The surface this binder covers lies on bL25, a protein of the large bacterial ribosomal subunit. It combines exposed strands, where hydrophobic and acidic side chains sit together, with glycine-containing loops that offer their backbone for hydrogen bonds. The binder is a nanobody, and we number each chain sequentially, without an antibody scheme. Every structure and binding effect here is computed, not observed.

The target: MSNFSLPAETRAKTGKGASRALRREGRVPVVVYGGNAEPVAAHVEEKELVRLLNTGNFFDGEVEIVVDGAAVKTVAKDVAVHPVTDRPEHVDFLRV

The starting binder: QVQLVESGGGLVQPGGSLRLSCAASGSISRLKDVGWYRQAPGEQRESVASMYHGDITEYADSVKGRFTISRDNAKNTVALQMNSLKPEDTAVYYCHALRIRRGDIYDYWGQGTQVTVSS

At the outset, the binder's K32, in CDR1, forms salt bridges with the target's D78 and D92. CDR2 meets the target's G34 to N36 loop, while CDR3 lies across target V31, Y33 and P39 and reaches the loop around K13. All substitutions are in the binder, each mutant being built on the best design so far.

We begin in CDR3. After D104->E and D107->E, the binder is predicted to gain affinity over the starting design. E104 still rests on target T14 and adds hydrogen bonds to the backbone of G15 and K16. Position 107, which only grazed target K13, now forms a salt bridge with it and packs against P39, despite the like charge of nearby E38. Glutamate's extra methylene plausibly supplies the reach, though we cannot divide the credit. Both substitutions carry forward.

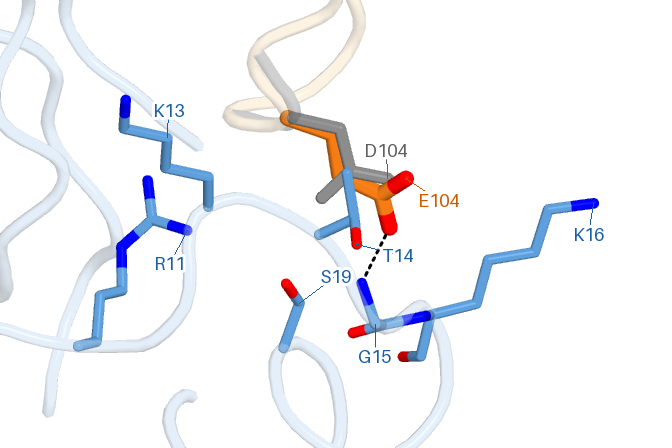
D104->E near target T14, G15 and K16, with the old side chain gray, the new one orange and target residues blue. Each close-up shows one of several predicted models, with close polar atoms joined by dashes; the text follows the consensus of the predictions, so the two can differ.

Next is E58->N, in CDR2, whose predicted standing is level with the best design so far. The glutamate hydrogen-bonds to the backbone of target G35 and N36, whereas the shorter, neutral asparagine only brushes them. Those bonds seem dispensable in this setting. We keep E58.

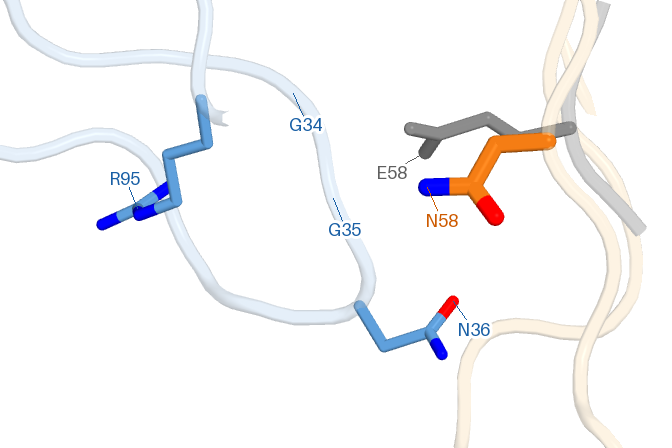
E58->N beside target G34, G35 and N36.

For Y59->V, next door, the computed verdict is neutral. The tyrosine has only a glancing contact with target N36, and valine has no steady contact, so there seems little to lose here. Y59 stays.

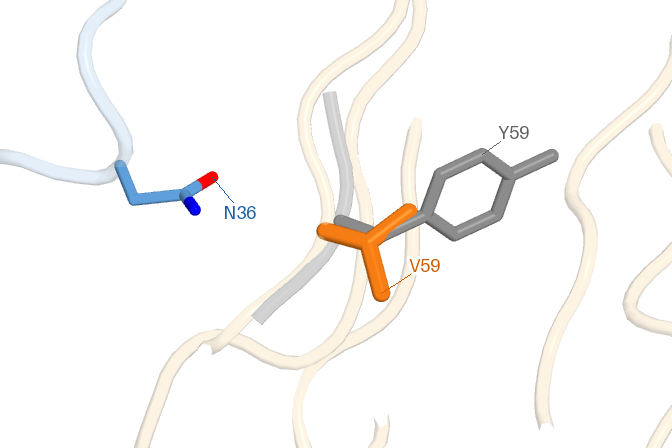
Y59->V with target N36.

Once I100->W and E104->T are made in CDR3, the binder is expected to hold the target far more loosely, and no reliable pose emerges. I100 had packed against target V31, Y33 and D92, and E104 had bonded to the G15 and K16 backbone. Tryptophan may be too bulky, or threonine too short. We take neither.

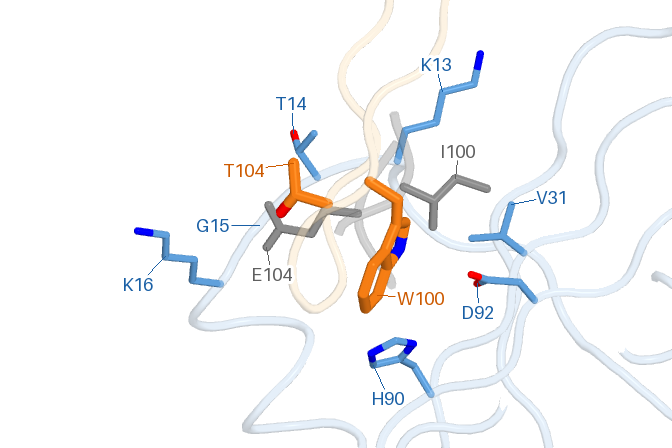
I100->W and E104->T overlaid on the earlier pose, near target G15, K16, V31 and D92.

With I56->R in CDR2 and Y106->F in CDR3, predicted binding is about the same. Isoleucine hardly reached target K77 and L94, while arginine hydrogen-bonds to the backbone of R95. But position 106 loses its packing on target T14, and the binder's E104 loses its bond to K16. Gains and losses may cancel, and the pair is set aside.

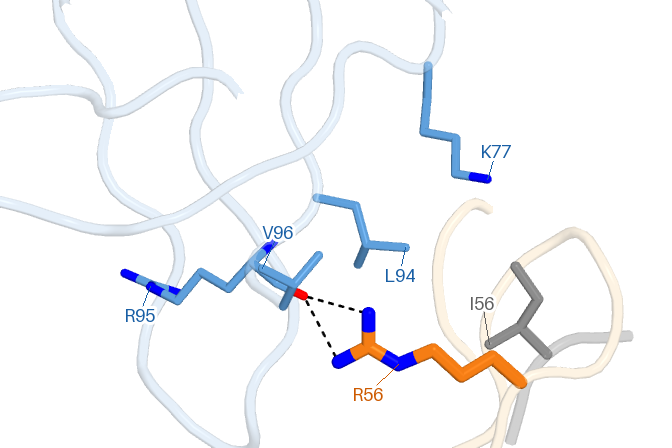
I56->R near target K77, L94 and R95.

After E104->P and I105->M in CDR3, we predict a large loss of affinity, with no dependable pose. I105 had paired its backbone with target K13 and nestled against V31, P39 and A41. Proline removes the neighboring carboxylate and constrains the loop, while methionine replaces a branched side chain with a flexible one. Either could unseat this segment, and both are dropped.

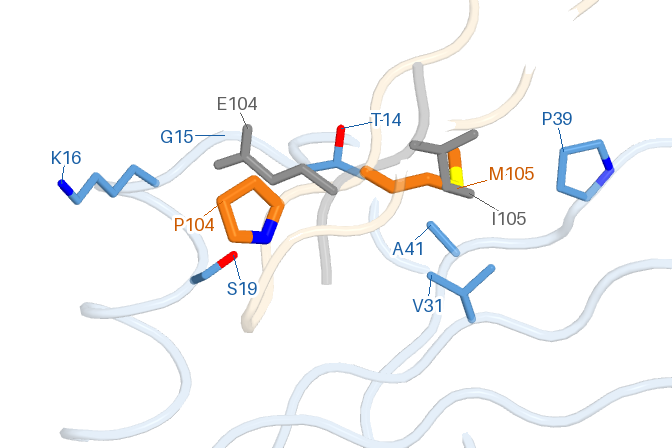
E104->P and I105->M near target G15, K16, V31, P39 and A41.

The CDR3 pair L98->F and I100->F is computed to underperform the best design so far. F98 keeps leucine's contacts with target Y33 and P39 and adds V31. F100 keeps V31 and D92, but trades Y33 for V30 and H90. Elsewhere, binder H53 meets target K77, and binder E104 exchanges its bond to K16 for interactions with R11 and S19. The rings seem to shift the fit, so new contacts need not mean improvement. We keep L98 and I100.

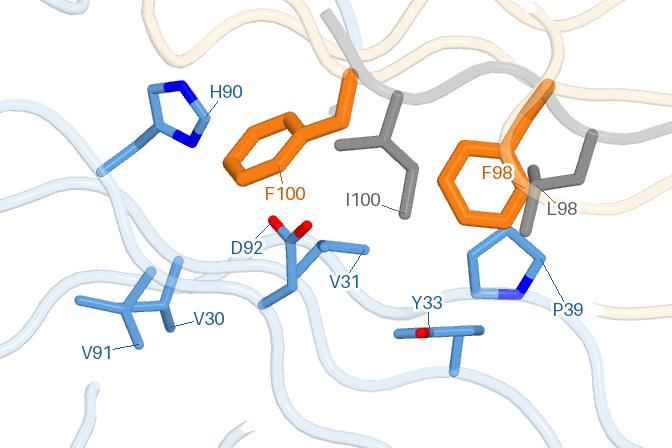
L98->F and I100->F near target V31, Y33, P39, H90 and D92.

For Y52->N in CDR2, the predicted verdict is a large loss, and the binder finds no convincing pose. Tyrosine had lain against target G34 and L94 while hydrogen-bonding to the G35 backbone. Asparagine can form hydrogen bonds too, but probably lacks the reach and broad face to do both jobs. This lone substitution isolates the importance of Y52, which stays.

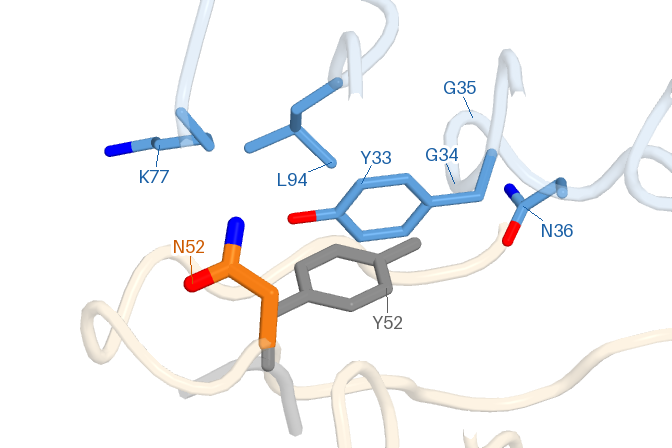
Y52->N near target G34, G35 and L94.

Once D33->E is made in CDR1, the binder is expected to grip more tightly than the best design so far. The aspartate only skims the target's Y33, and the glutamate has no steady contact with the target. The contacts do not explain this gain, but E33 carries forward.

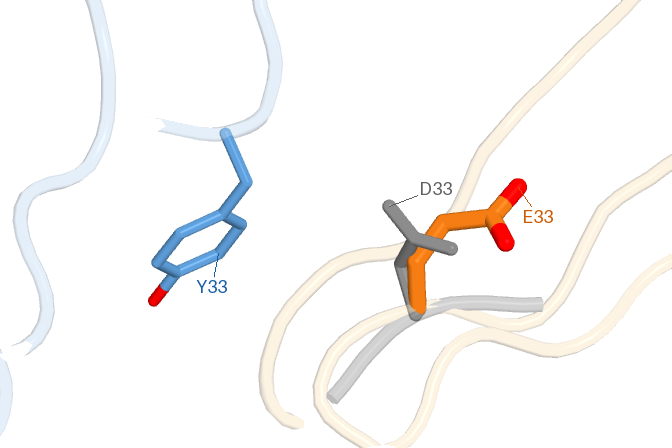
The binder's D33->E with the target's Y33.

With G103->W and E104->F in CDR3, modelled binding is far worse, and no pose is trustworthy. G103 had used its backbone to hydrogen-bond with target R11, and E104 had engaged T14, G15 and K16. Large rings may crowd this polar stretch, and phenylalanine cannot replace the carboxylate's bonds. Neither is retained.

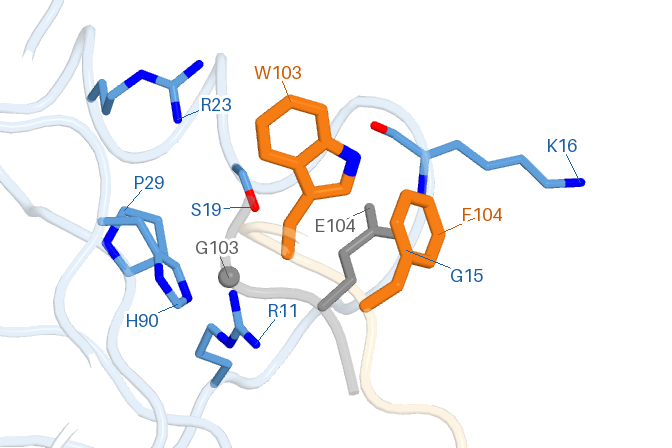
G103->W and E104->F near target R11, G15, K16 and S19.

After R102->K, also in CDR3, predicted affinity is on a par with the best design so far. Both side chains are positive and make only passing contact with target S19 and H90, so the exchange probably disturbs little. R102 remains.

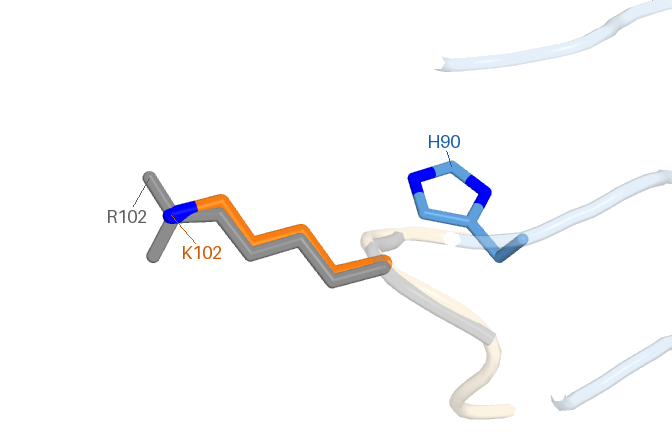
R102->K with target H90.

The CDR2 pair I56->R and E58->D is predicted to outperform the best design so far. Where isoleucine made little contact, arginine packs along target L94 and bonds to the R95 backbone. D58 keeps the bond to target G35 but gives up N36, which the backbone of binder Y59 now engages. Binder K32 loses its packing on target D92 but keeps the salt bridge. R56 brought no net gain alongside F106, so context may matter, and neither substitution is tested alone. Both carry forward.

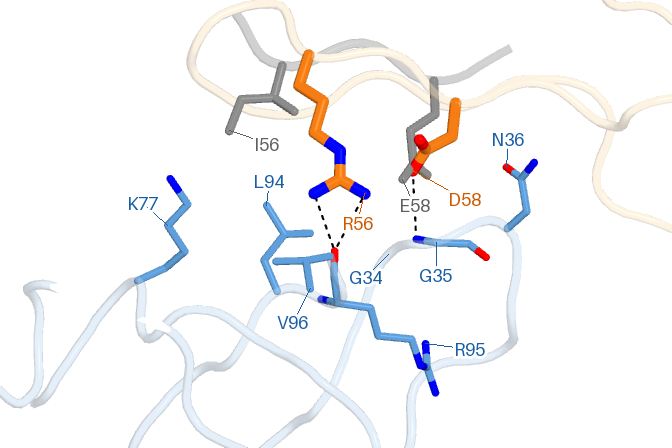
I56->R and E58->D near target G35, N36, L94 and R95.

For D58->E and Y59->R in CDR2, the computed verdict is a large loss. E58 still bonds to target G35 and now packs against it, but position 59 loses its backbone bond to N36. The binder's R56 and E104 also lose their bonds to target R95 and K16. Since earlier designs accommodated E58, and V59 too, the trouble may lie with the new arginine or this particular combination. We keep D58 and Y59.

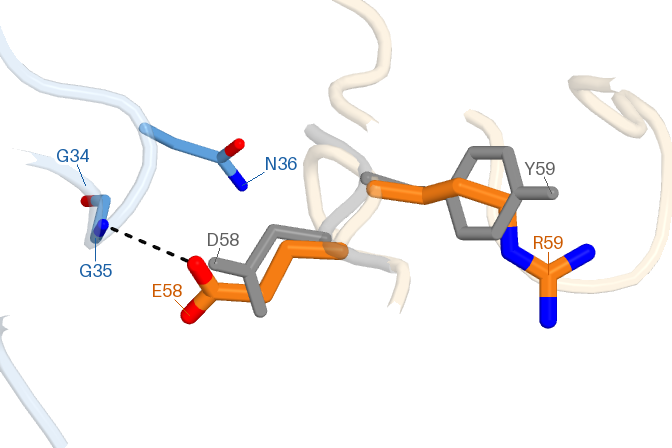
D58->E and Y59->R beside target G34, G35 and N36.

Once D55->G in CDR2 and L98->V in CDR3 are made, the binder is expected to hold on about as tightly as before. Position 55 has no steady target contact either way. The smaller V98 keeps target P39 but loses Y33, while binder I105 picks up target V40, perhaps compensating. Neither is adopted.

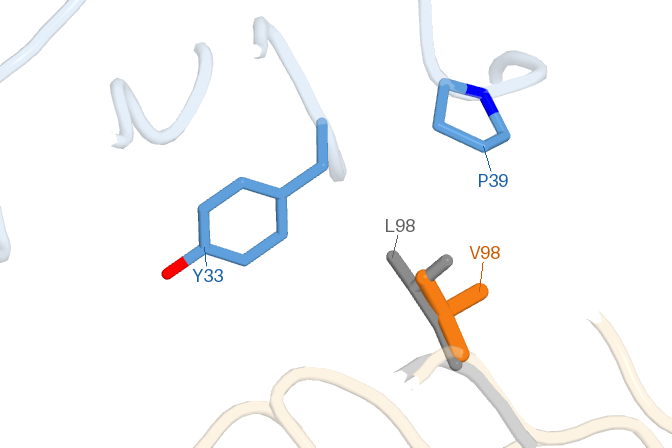
L98->V near target Y33 and P39.

With I105->E in CDR3, predicted binding is far worse, with no credible pose. Glutamate could in principle keep isoleucine's backbone bond to target K13, but it would place a charge against the nonpolar V31, P39 and A41. The cost of stripping water from that charge is a likely explanation. I105 stays.

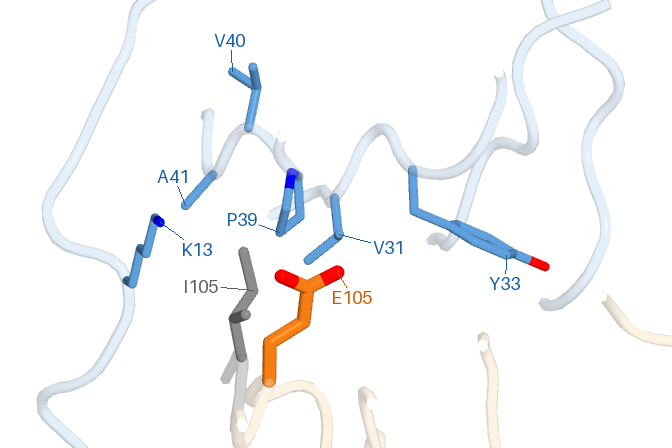
I105->E overlaid on the earlier pose, near target K13, V31, P39 and A41.

After R56->W and D58->N in CDR2, the binder is predicted to lose much of its affinity. Tryptophan packs against target L94 and V96 but lacks arginine's bond to R95. Asparagine rests on target N36 instead of bonding to G35, and binder K32 regains its packing on target D92. Packing appears a poor exchange for these hydrogen bonds, although N58 was harmless earlier beside I56. We decline both.

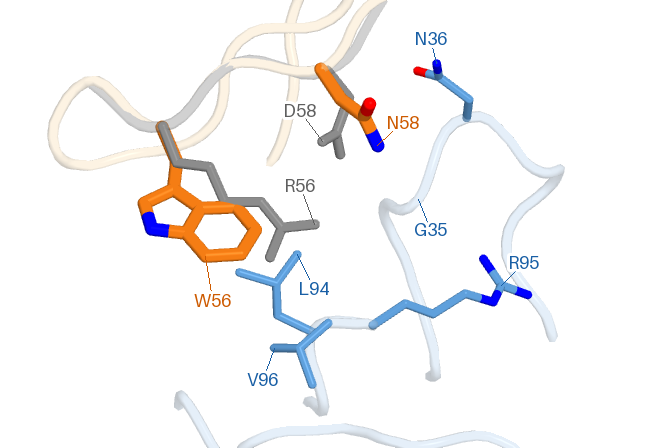
R56->W and D58->N near target G35, N36, L94, R95 and V96.

Y52->L in CDR2 with G103->L in CDR3 is computed to fall far below the best design so far, leaving no reliable pose. Leucine lacks the ring and hydroxyl of Y52, which had packed against target Y33, G34 and L94 and bonded to G35. At 103, it adds bulk where glycine's backbone met target R11. Losing tyrosine could suffice, as it did with asparagine. Both are discarded.

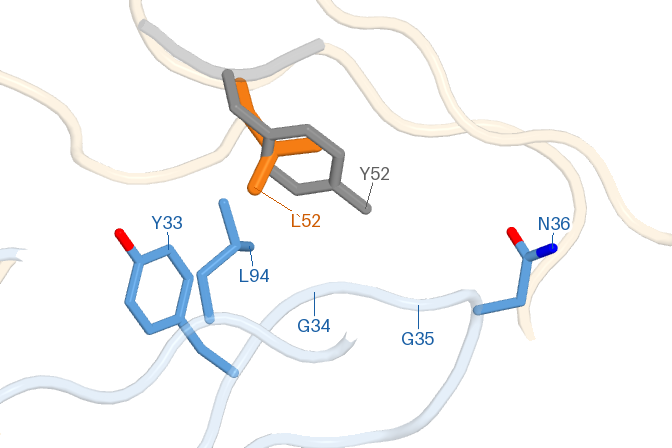
Y52->L near target Y33, G34, G35 and L94.

For K32->L in CDR1 and E104->G in CDR3, the predicted verdict is a large loss, again without a dependable pose. Lysine had lain against target Y33 and paired with D78 and D92, whose charges leucine cannot complement. Glycine removes the side chain that reached target G15 and K16. Either loss could be responsible, and we keep neither substitution.

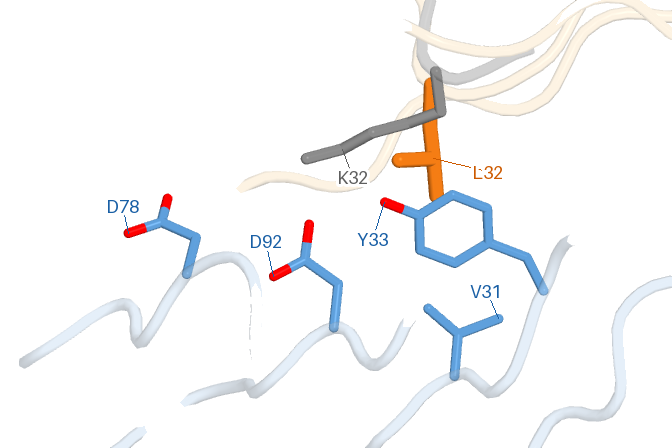
K32->L near target Y33, D78 and D92.

That leaves, as the best design overall, the binder carrying D33->E, I56->R, E58->D, D104->E and D107->E. It is predicted to bind far better than the start, with moderate confidence in its modelled interface.

Its sequence: QVQLVESGGGLVQPGGSLRLSCAASGSISRLKEVGWYRQAPGEQRESVASMYHGDRTDYADSVKGRFTISRDNAKNTVALQMNSLKPEDTAVYYCHALRIRRGEIYEYWGQGTQVTVSS

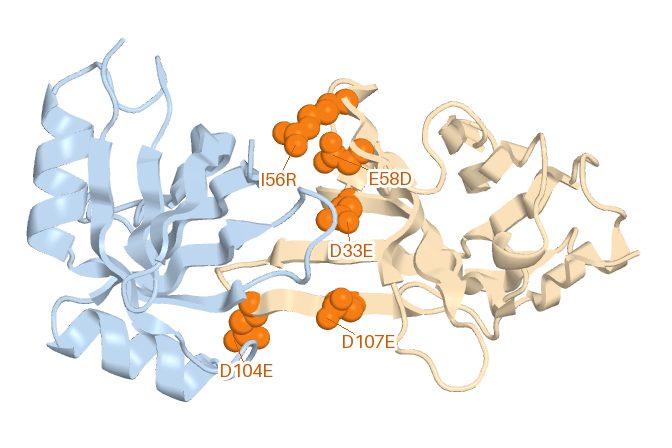
The final complex, target pale blue and binder pale orange, with side chains that differ from the start as orange spheres.

So what does this target want? The clearest predictions favor tyrosine at binder position 52, spanning target G34, G35 and L94, and a hydrophobic isoleucine at 105, against V31, P39 and A41. They also favor glutamate at 33, for reasons the contacts leave open.

The rest of the evidence comes from paired substitutions. Along the strands, the predictions favor lysine at binder position 32, facing target D78 and D92, and modest aliphatic side chains at 98 and 100. Near the target's K13 loop, they favor glycine at 103 and glutamates at 104 and 107. In CDR2, they favor arginine at 56 together with aspartate at 58, bonding to the target's backbone while Y59 meets N36.

They argue against a charge at binder position 105, a smaller side chain at 52 and, less cleanly, bulky rings at 56, 98, 100, 103 or 104. On this surface, the predicted advantage goes to snug nonpolar packing, bordered by polar groups that just reach their partners.